The target is the HMA domain-containing protein from Gammaproteobacteria, and the sequence used here may be just one domain of it.

Target sequence: MPNTCTDVMIHIVEELDDASINAIERELSSVDGVVSACVNEKARHLILVDYDPANIHASDLLHKVEHRGLHAQLVGL

Starting design, a 73-residue minibinder: MRWRVYVVSEDHTTLARFEVSSIDEAKRRARRIARRYGGDVRIEDELREEYFVWFQAVLKSGTILSVYVLALN

Predicted structure:
Amino acid sequence: MPNTCTDVMIHIVEELDDASINAIERELSSVDGVVSACVNEKARHLILVDYDPANIHASDLLHKVEHRGLHAQLVGL
Amino acid sequence: MRWRVYVVSEDHTTLARFEVSSIDEAKRRARRIARRYGGDVRIEDELREEYFVWFQAVLKSGTILSVYVLALN
Repeated sequence: MPNTCTDVMIHIVEELDDASINAIERELSSVDGVVSACVNEKARHLILVDYDPANIHASDLLHKVEHRGLHAQLVGL
Repeated sequence: MRWRVYVVSEDHTTLARFEVSSIDEAKRRARRIARRYGGDVRIEDELREEYFVWFQAVLKSGTILSVYVLALN
């Protein structure tokens, strides 16, 4: 079964409450090409995203977070 | 404790990736890397939590490098 999924961390500068984190996780998880998007519970400024790089670019994920008015960076590329 | 360090440019490029045994070592190595890009270096905006440290190395030019320090378990 061919699978070329990869991951990236999205660092969000702002301190977010649980509801905002959950909303971001749900939004990213709903993107076609994303396998999962989960906050790092030990470092809640970081969201780990598993995605298919043939289907979506990491920059598309970053832009969705930035569109919420947040400052973010891609880490691990 | 072991830590994974990423030094990341403003365009999201990983300039260095390495492991250290202390946050002080992470800062020393990050300064060395940053000096290769711009000389004098200033550390700003430090966030320090139990399993995650984040800070910025601001170069003389004004360029910002972001440094992510993640605990390994």

The site spans the target's strand residues M9, H11, L46, Q73, L74 and V75, its helix residue L62, and its loop residues V13, E15, N40, K42, A43, H45, G76 and L77. All structures and outcomes here are computed predictions, not measurements. Every change is made in the binder, and each mutant is built on and compared with the reference, the best design so far.

Problem: Y6, on the binder's first strand, rests against target M9, V75 and G76. What does Y6L do?

Solution: Predicted affinity falls, and the starting design remains the reference. Leucine only grazes target V75, G76 and L77. Binder T14 also loses its hydrogen bond to the target's L77 backbone, and binder Y68 its packing against target Q73. Leucine probably lacks the reach to cover the patch that the aromatic ring fills.

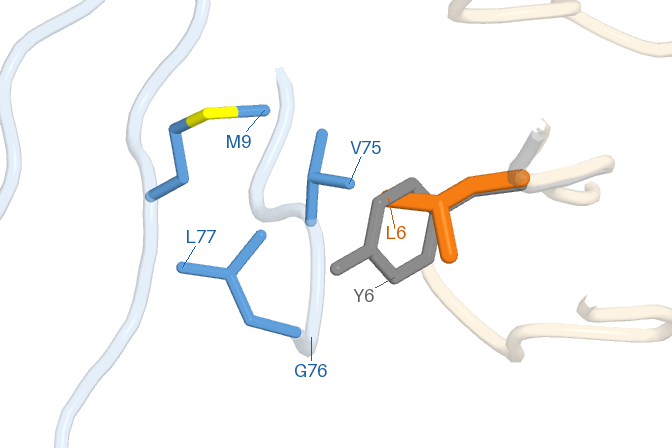
Y6L, with the old side chain in gray, the new one in orange, and target M9, V75, G76 and L77 in blue. Each close-up shows one of several predicted models, with close polar atoms joined by dashes; only those that persist from model to model count as bonds in the text.

Problem: Binder R17 hydrogen-bonds to the backbone of target G76, while binder L47 and L70 touch target H45 and M9, respectively. How does R17H/L47I/L70A fare?

Solution: The modelled interface deteriorates sharply, and the mutant is dropped. The binder cannot be placed reliably. Histidine may fall short of the target backbone and alanine may leave target M9 uncovered, but the effects cannot be separated.

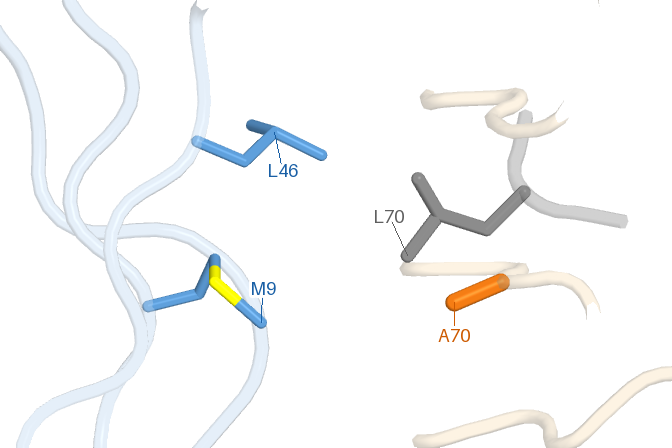
L70A beside target M9 and L46.

Problem: Binder S9 makes a backbone hydrogen bond with target Q73. Binder H12 contacts target L62, Q73 and L74 and hydrogen-bonds to the L74 backbone, and binder Y51 leans on target K42. What follows from S9Y/H12I/Y51F?

Solution: A large predicted loss follows, so the reference stays. No dependable binding arrangement emerges. One possible cause is that isoleucine's side chain cannot hydrogen-bond, though the added bulk at binder position 9 or the lost hydroxyl at 51 could contribute.

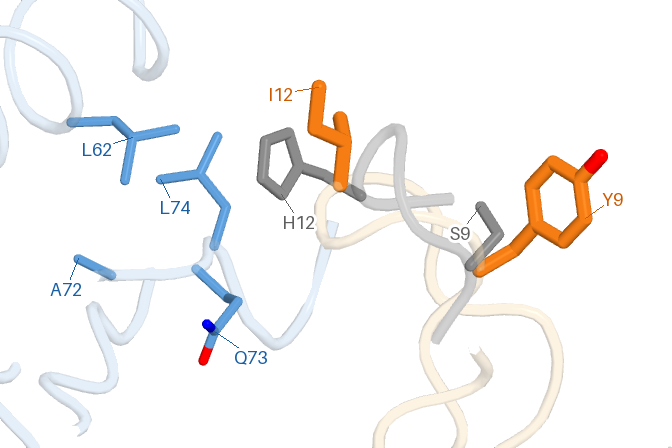
H12I and S9Y with target L62, A72, Q73 and L74.

Problem: Next to binder Y51, which meets target K42, binder F52 sits against target H11, A43 and L46. Binder Y68 touches target H11, Q73 and V75, hydrogen-bonding to the first two. What happens with Y51D/F52N/Y68W?

Solution: The mutant badly underperforms in silico and is set aside. Its position on the target is uncertain. Trading two rings for small polar groups probably removes useful packing, and tryptophan may not reproduce tyrosine's hydrogen bonds.

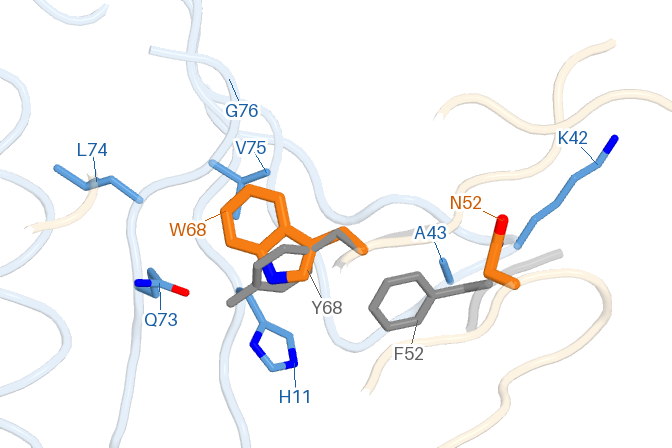
Y68W and F52N, overlaid on the reference pose, near target H11, A43, Q73 and V75.

Problem: What does F52D do alone, replacing the ring that lies against target H11, A43 and L46?

Solution: The modelled interaction gets much weaker, and F52 is kept. The prediction settles on no trustworthy complex. Aspartate is short and charged, so it likely leaves this largely nonpolar patch unfilled while being costly to remove from water.

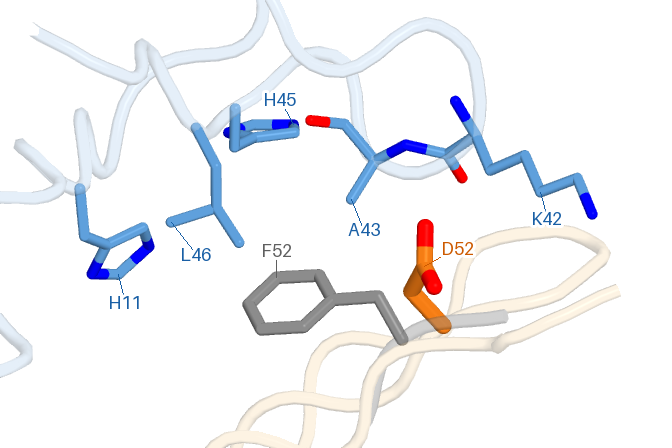
F52D among target H11, K42, A43, H45 and L46.

Problem: F52R offers the same target residues, H11, A43 and L46, a long, positive side chain. How does it compare with the reference?

Solution: Predicted affinity falls steeply, and F52 again stays. The binder's placement is unreliable. Since both charges fare poorly, the likely problem is losing a hydrophobic ring, whichever charge replaces it.

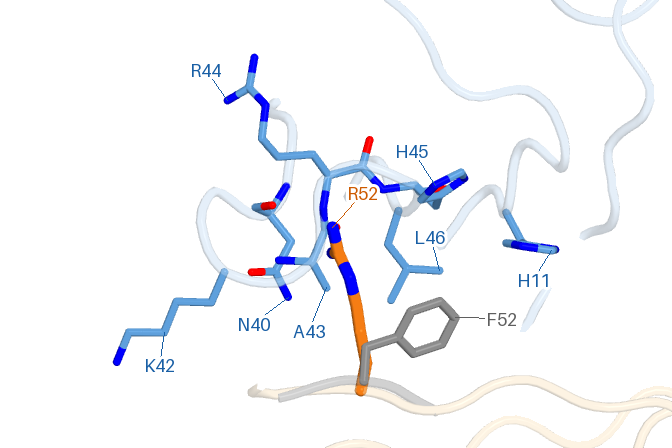
F52R, overlaid on the reference pose, near target H11, K42, A43, H45 and L46.

Problem: Q56, on the binder's fourth strand, has no consistent contact with the target. What is the effect of Q56R?

Solution: Predicted affinity rises greatly, and this mutant becomes the reference. Arginine makes no lasting target contact either, so the contacts do not explain the gain. An effect on the binder's own fold or charge is possible.

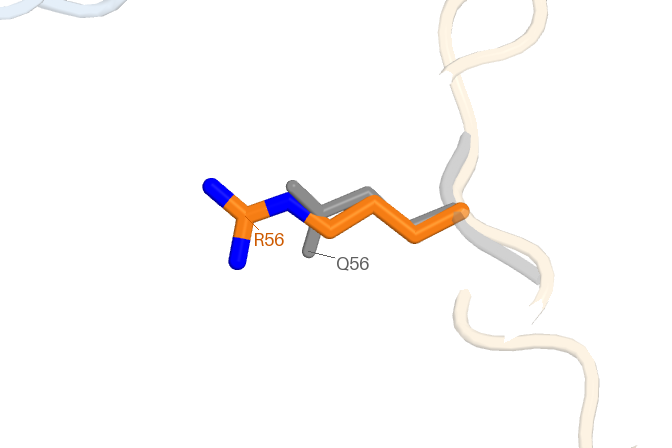
Q56R, with no target residue close enough to show.

Problem: Binder Y6 covers target M9, V75 and G76, binder F52 meets target H11, A43 and L46, and binder L70 now touches target M9 and L46. What comes of Y6I/F52L/L70G?

Solution: The result is a large predicted loss, and the reference is unchanged. No reliable contacts can be read. All three side chains shrink, probably stripping away hydrophobic packing, and glycine may also loosen the binder's fifth strand.

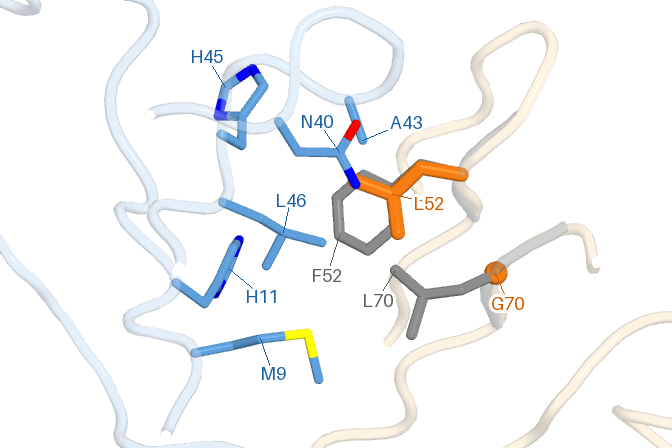
F52L and L70G, overlaid on the reference pose, with target M9, H11, A43 and L46.

Problem: G39 lies in a binder loop and makes no regular contact with the target. What does G39L do?

Solution: The mutant outperforms the reference in silico, so G39L is carried forward with Q56R. Leucine forms no persistent target contact, and the interface offers no explanation. It might steady the loop, being less flexible than glycine.

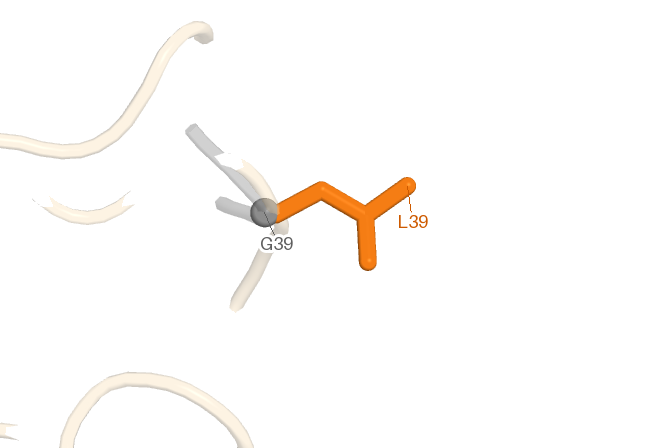
G39L, with no target residue near enough to be drawn.

Problem: Binder Y51 touches target K42, and binder L70 touches target M9 and L46. Binder Y68 lies on target H11, Q73 and V75, with hydrogen bonds to H11 and Q73. How does Y51F/Y68N/L70M perform?

Solution: The modelled interaction becomes far weaker, and none of these changes is kept. The binding geometry is left unresolved. Y68N is a plausible cause, since asparagine lacks tyrosine's reach and flat surface, but it is not tested alone.

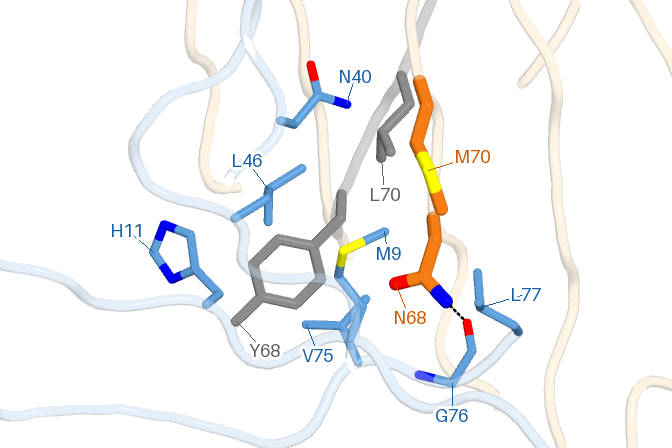
Y68N and L70M near target M9, H11, L46 and V75.

Problem: L70 reaches target M9 and L46 from the binder's fifth strand. What happens with L70P?

Solution: The modelled interface deteriorates severely, so leucine stays. The binder has no well-defined position on the target. Proline lacks a backbone NH and restricts backbone angles, so it probably distorts the strand that also carries binder Y68.

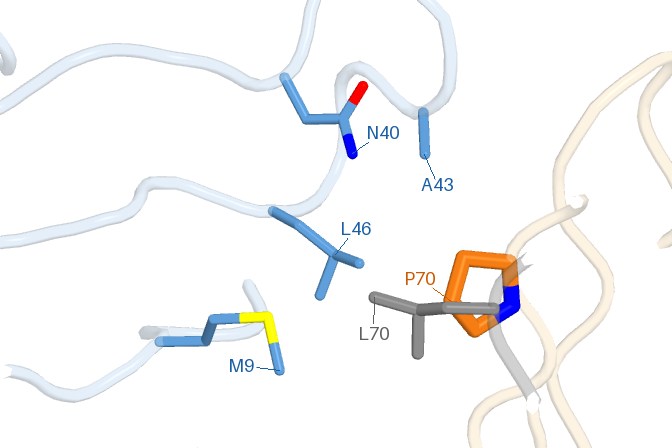
L70P with target M9, N40, A43 and L46.

Problem: Binder E10 brushes target Q73, and binder S66 hydrogen-bonds to it. Binder H12 contacts target L62, Q73 and L74, bonding to the L74 backbone. What does E10L/H12Q/S66Q bring?

Solution: Predicted affinity falls a long way, and the reference holds. The complex is too uncertain to inspect. Glutamine can hydrogen-bond, but its length and flexibility may misplace the polar group at either position. E10L could also disturb the binder's loop.

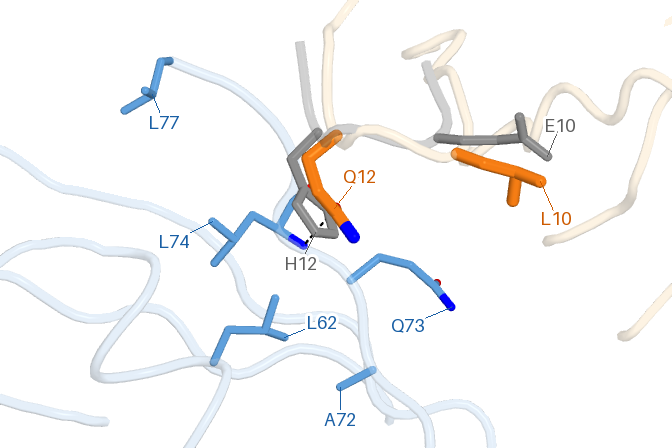
H12Q and E10L near target L62, Q73, L74 and L77.

Problem: L70I moves the branch point of the side chain touching target M9 and L46. How does the design respond?

Solution: Predicted affinity is about the same, and the reference keeps leucine. Isoleucine contacts the same target residues, while binder F52 gains contact with target H45. This spot seems to accept either branched hydrophobic side chain of this size.

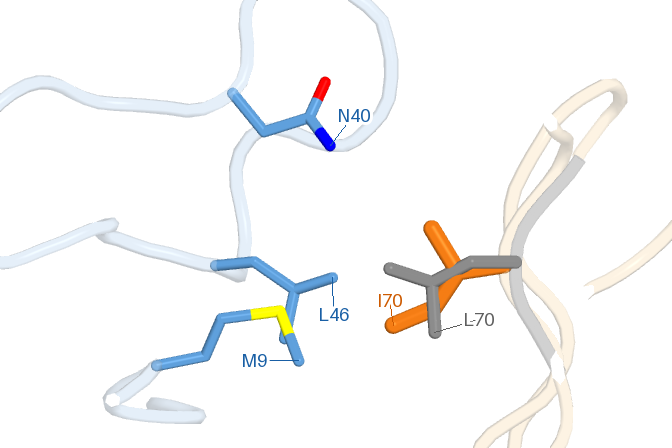
L70I beside target M9, N40 and L46.

Problem: Binder H12 lies against target L62, Q73 and L74 and bonds to the L74 backbone. Binder R17 bonds to the target's G76 backbone, and binder L47 touches target H45. What results from H12G/R17Q/L47F?

Solution: The mutant underperforms by a wide margin in silico and is discarded. Glycine only skims target Q73 and L74, glutamine finds no steady partner, and binder Y68 stops packing against target Q73. Phenylalanine still meets target H45, so the lost hydrogen bonds to the target backbone are the likelier cause.

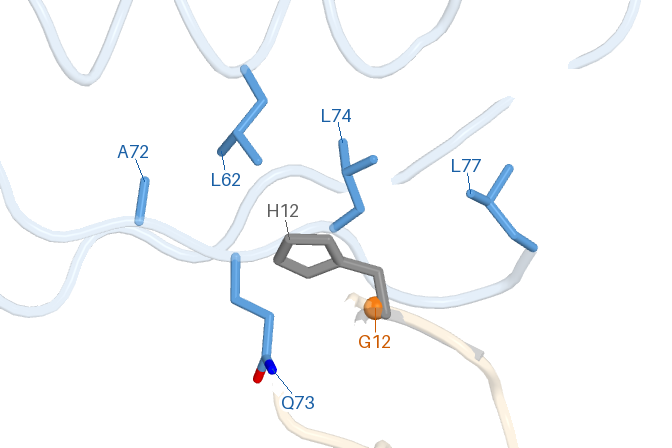
H12G with target L62, Q73, L74 and L77.

Problem: F52W enlarges the ring facing target H11, A43 and L46. What is the outcome?

Solution: The modelled interaction is essentially unchanged in strength, and F52 remains. Tryptophan keeps target A43 and L46 but trades H11 for H45. Binder V8 gains contact with target V75, and binder H12 and T14 gain hydrogen bonds to target Q73 and the G76 backbone, respectively, while binder Y68 loses its bond to Q73. The patch appears to tolerate either aromatic ring, unlike the charged side chains tried earlier.

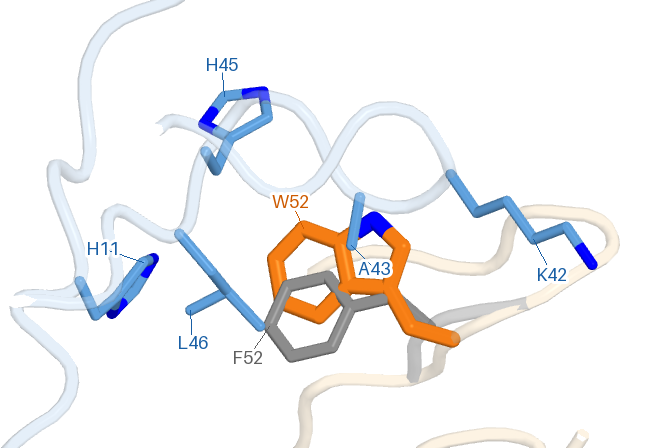
F52W among target H11, K42, A43, H45 and L46.

Problem: Binder H12 touches target L62, Q73 and L74 and bonds to the L74 backbone, binder E46 has no stable target contact, and binder L70 meets target M9 and L46. How does H12N/E46R/L70I fare?

Solution: The modelled interface improves, and all three changes enter the reference. Asparagine keeps the backbone bond and packing with target L74 but gives up L62 and Q73. Nearby, binder T14 gains a hydrogen bond to the target's G76 backbone and settles against G76 and L77, although binder Y68 loses its packing with target Q73. Isoleucine keeps leucine's partners, and arginine makes no steady target contact. L70I was neutral alone, which suggests a role for H12N, E46R or the combination, perhaps through a closer fit of the binder's loop.

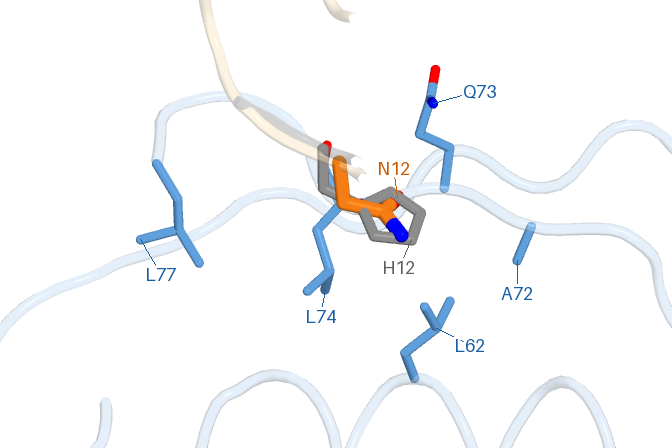
H12N with target L62, Q73, L74 and L77.

Problem: Binder N12 rests on target L74 and hydrogen-bonds to its backbone. What does N12L do?

Solution: It brings a large predicted loss, so asparagine stays. The binder can no longer be positioned with confidence. Leucine is similar in shape but has no polar side-chain group, which suggests that the hydrogen bond matters more here than hydrophobic bulk.

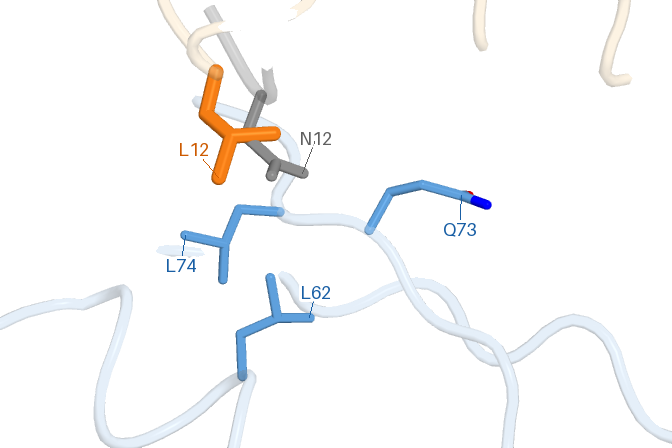
N12L beside target L62, Q73 and L74.

The best design overall carries H12N/G39L/E46R/Q56R/L70I. It far outperforms the starting design in silico, and its interface is predicted with confidence.

Final sequence: MRWRVYVVSEDNTTLARFEVSSIDEAKRRARRIARRYGLDVRIEDRLREEYFVWFRAVLKSGTILSVYVIALN

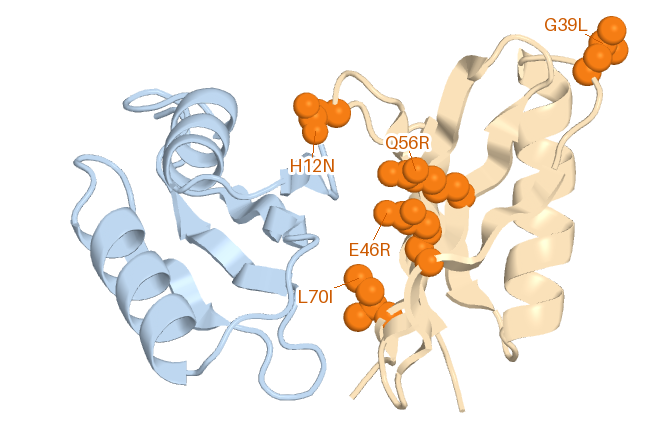
The final complex, with the target in pale blue, the binder in pale orange, and side chains that differ from the start as orange spheres.

The predictions favor a binder that lays aromatic and hydrophobic side chains across the target's strands. Binder position 6 does better with tyrosine than leucine over target M9, V75 and G76. Position 52 suits phenylalanine or tryptophan against target A43, H45 and L46, and position 70 suits leucine or isoleucine against target M9 and L46. Binder W54 and Y68 both lie on target H11, with Y68 hydrogen-bonding to target H11 and Q73, though neither is tested alone.

Along the target's stretch from Q73 to L77, the predictions favor hydrogen-bond partners: asparagine or histidine at binder position 12 for the L74 backbone, supported by binder S9, T14 and R17. They also favor binder R56 and L39, for reasons the contacts do not reveal. They disfavor a charge at binder position 52, proline at 70, a nonpolar residue at 12, and shrinking several packing side chains at once.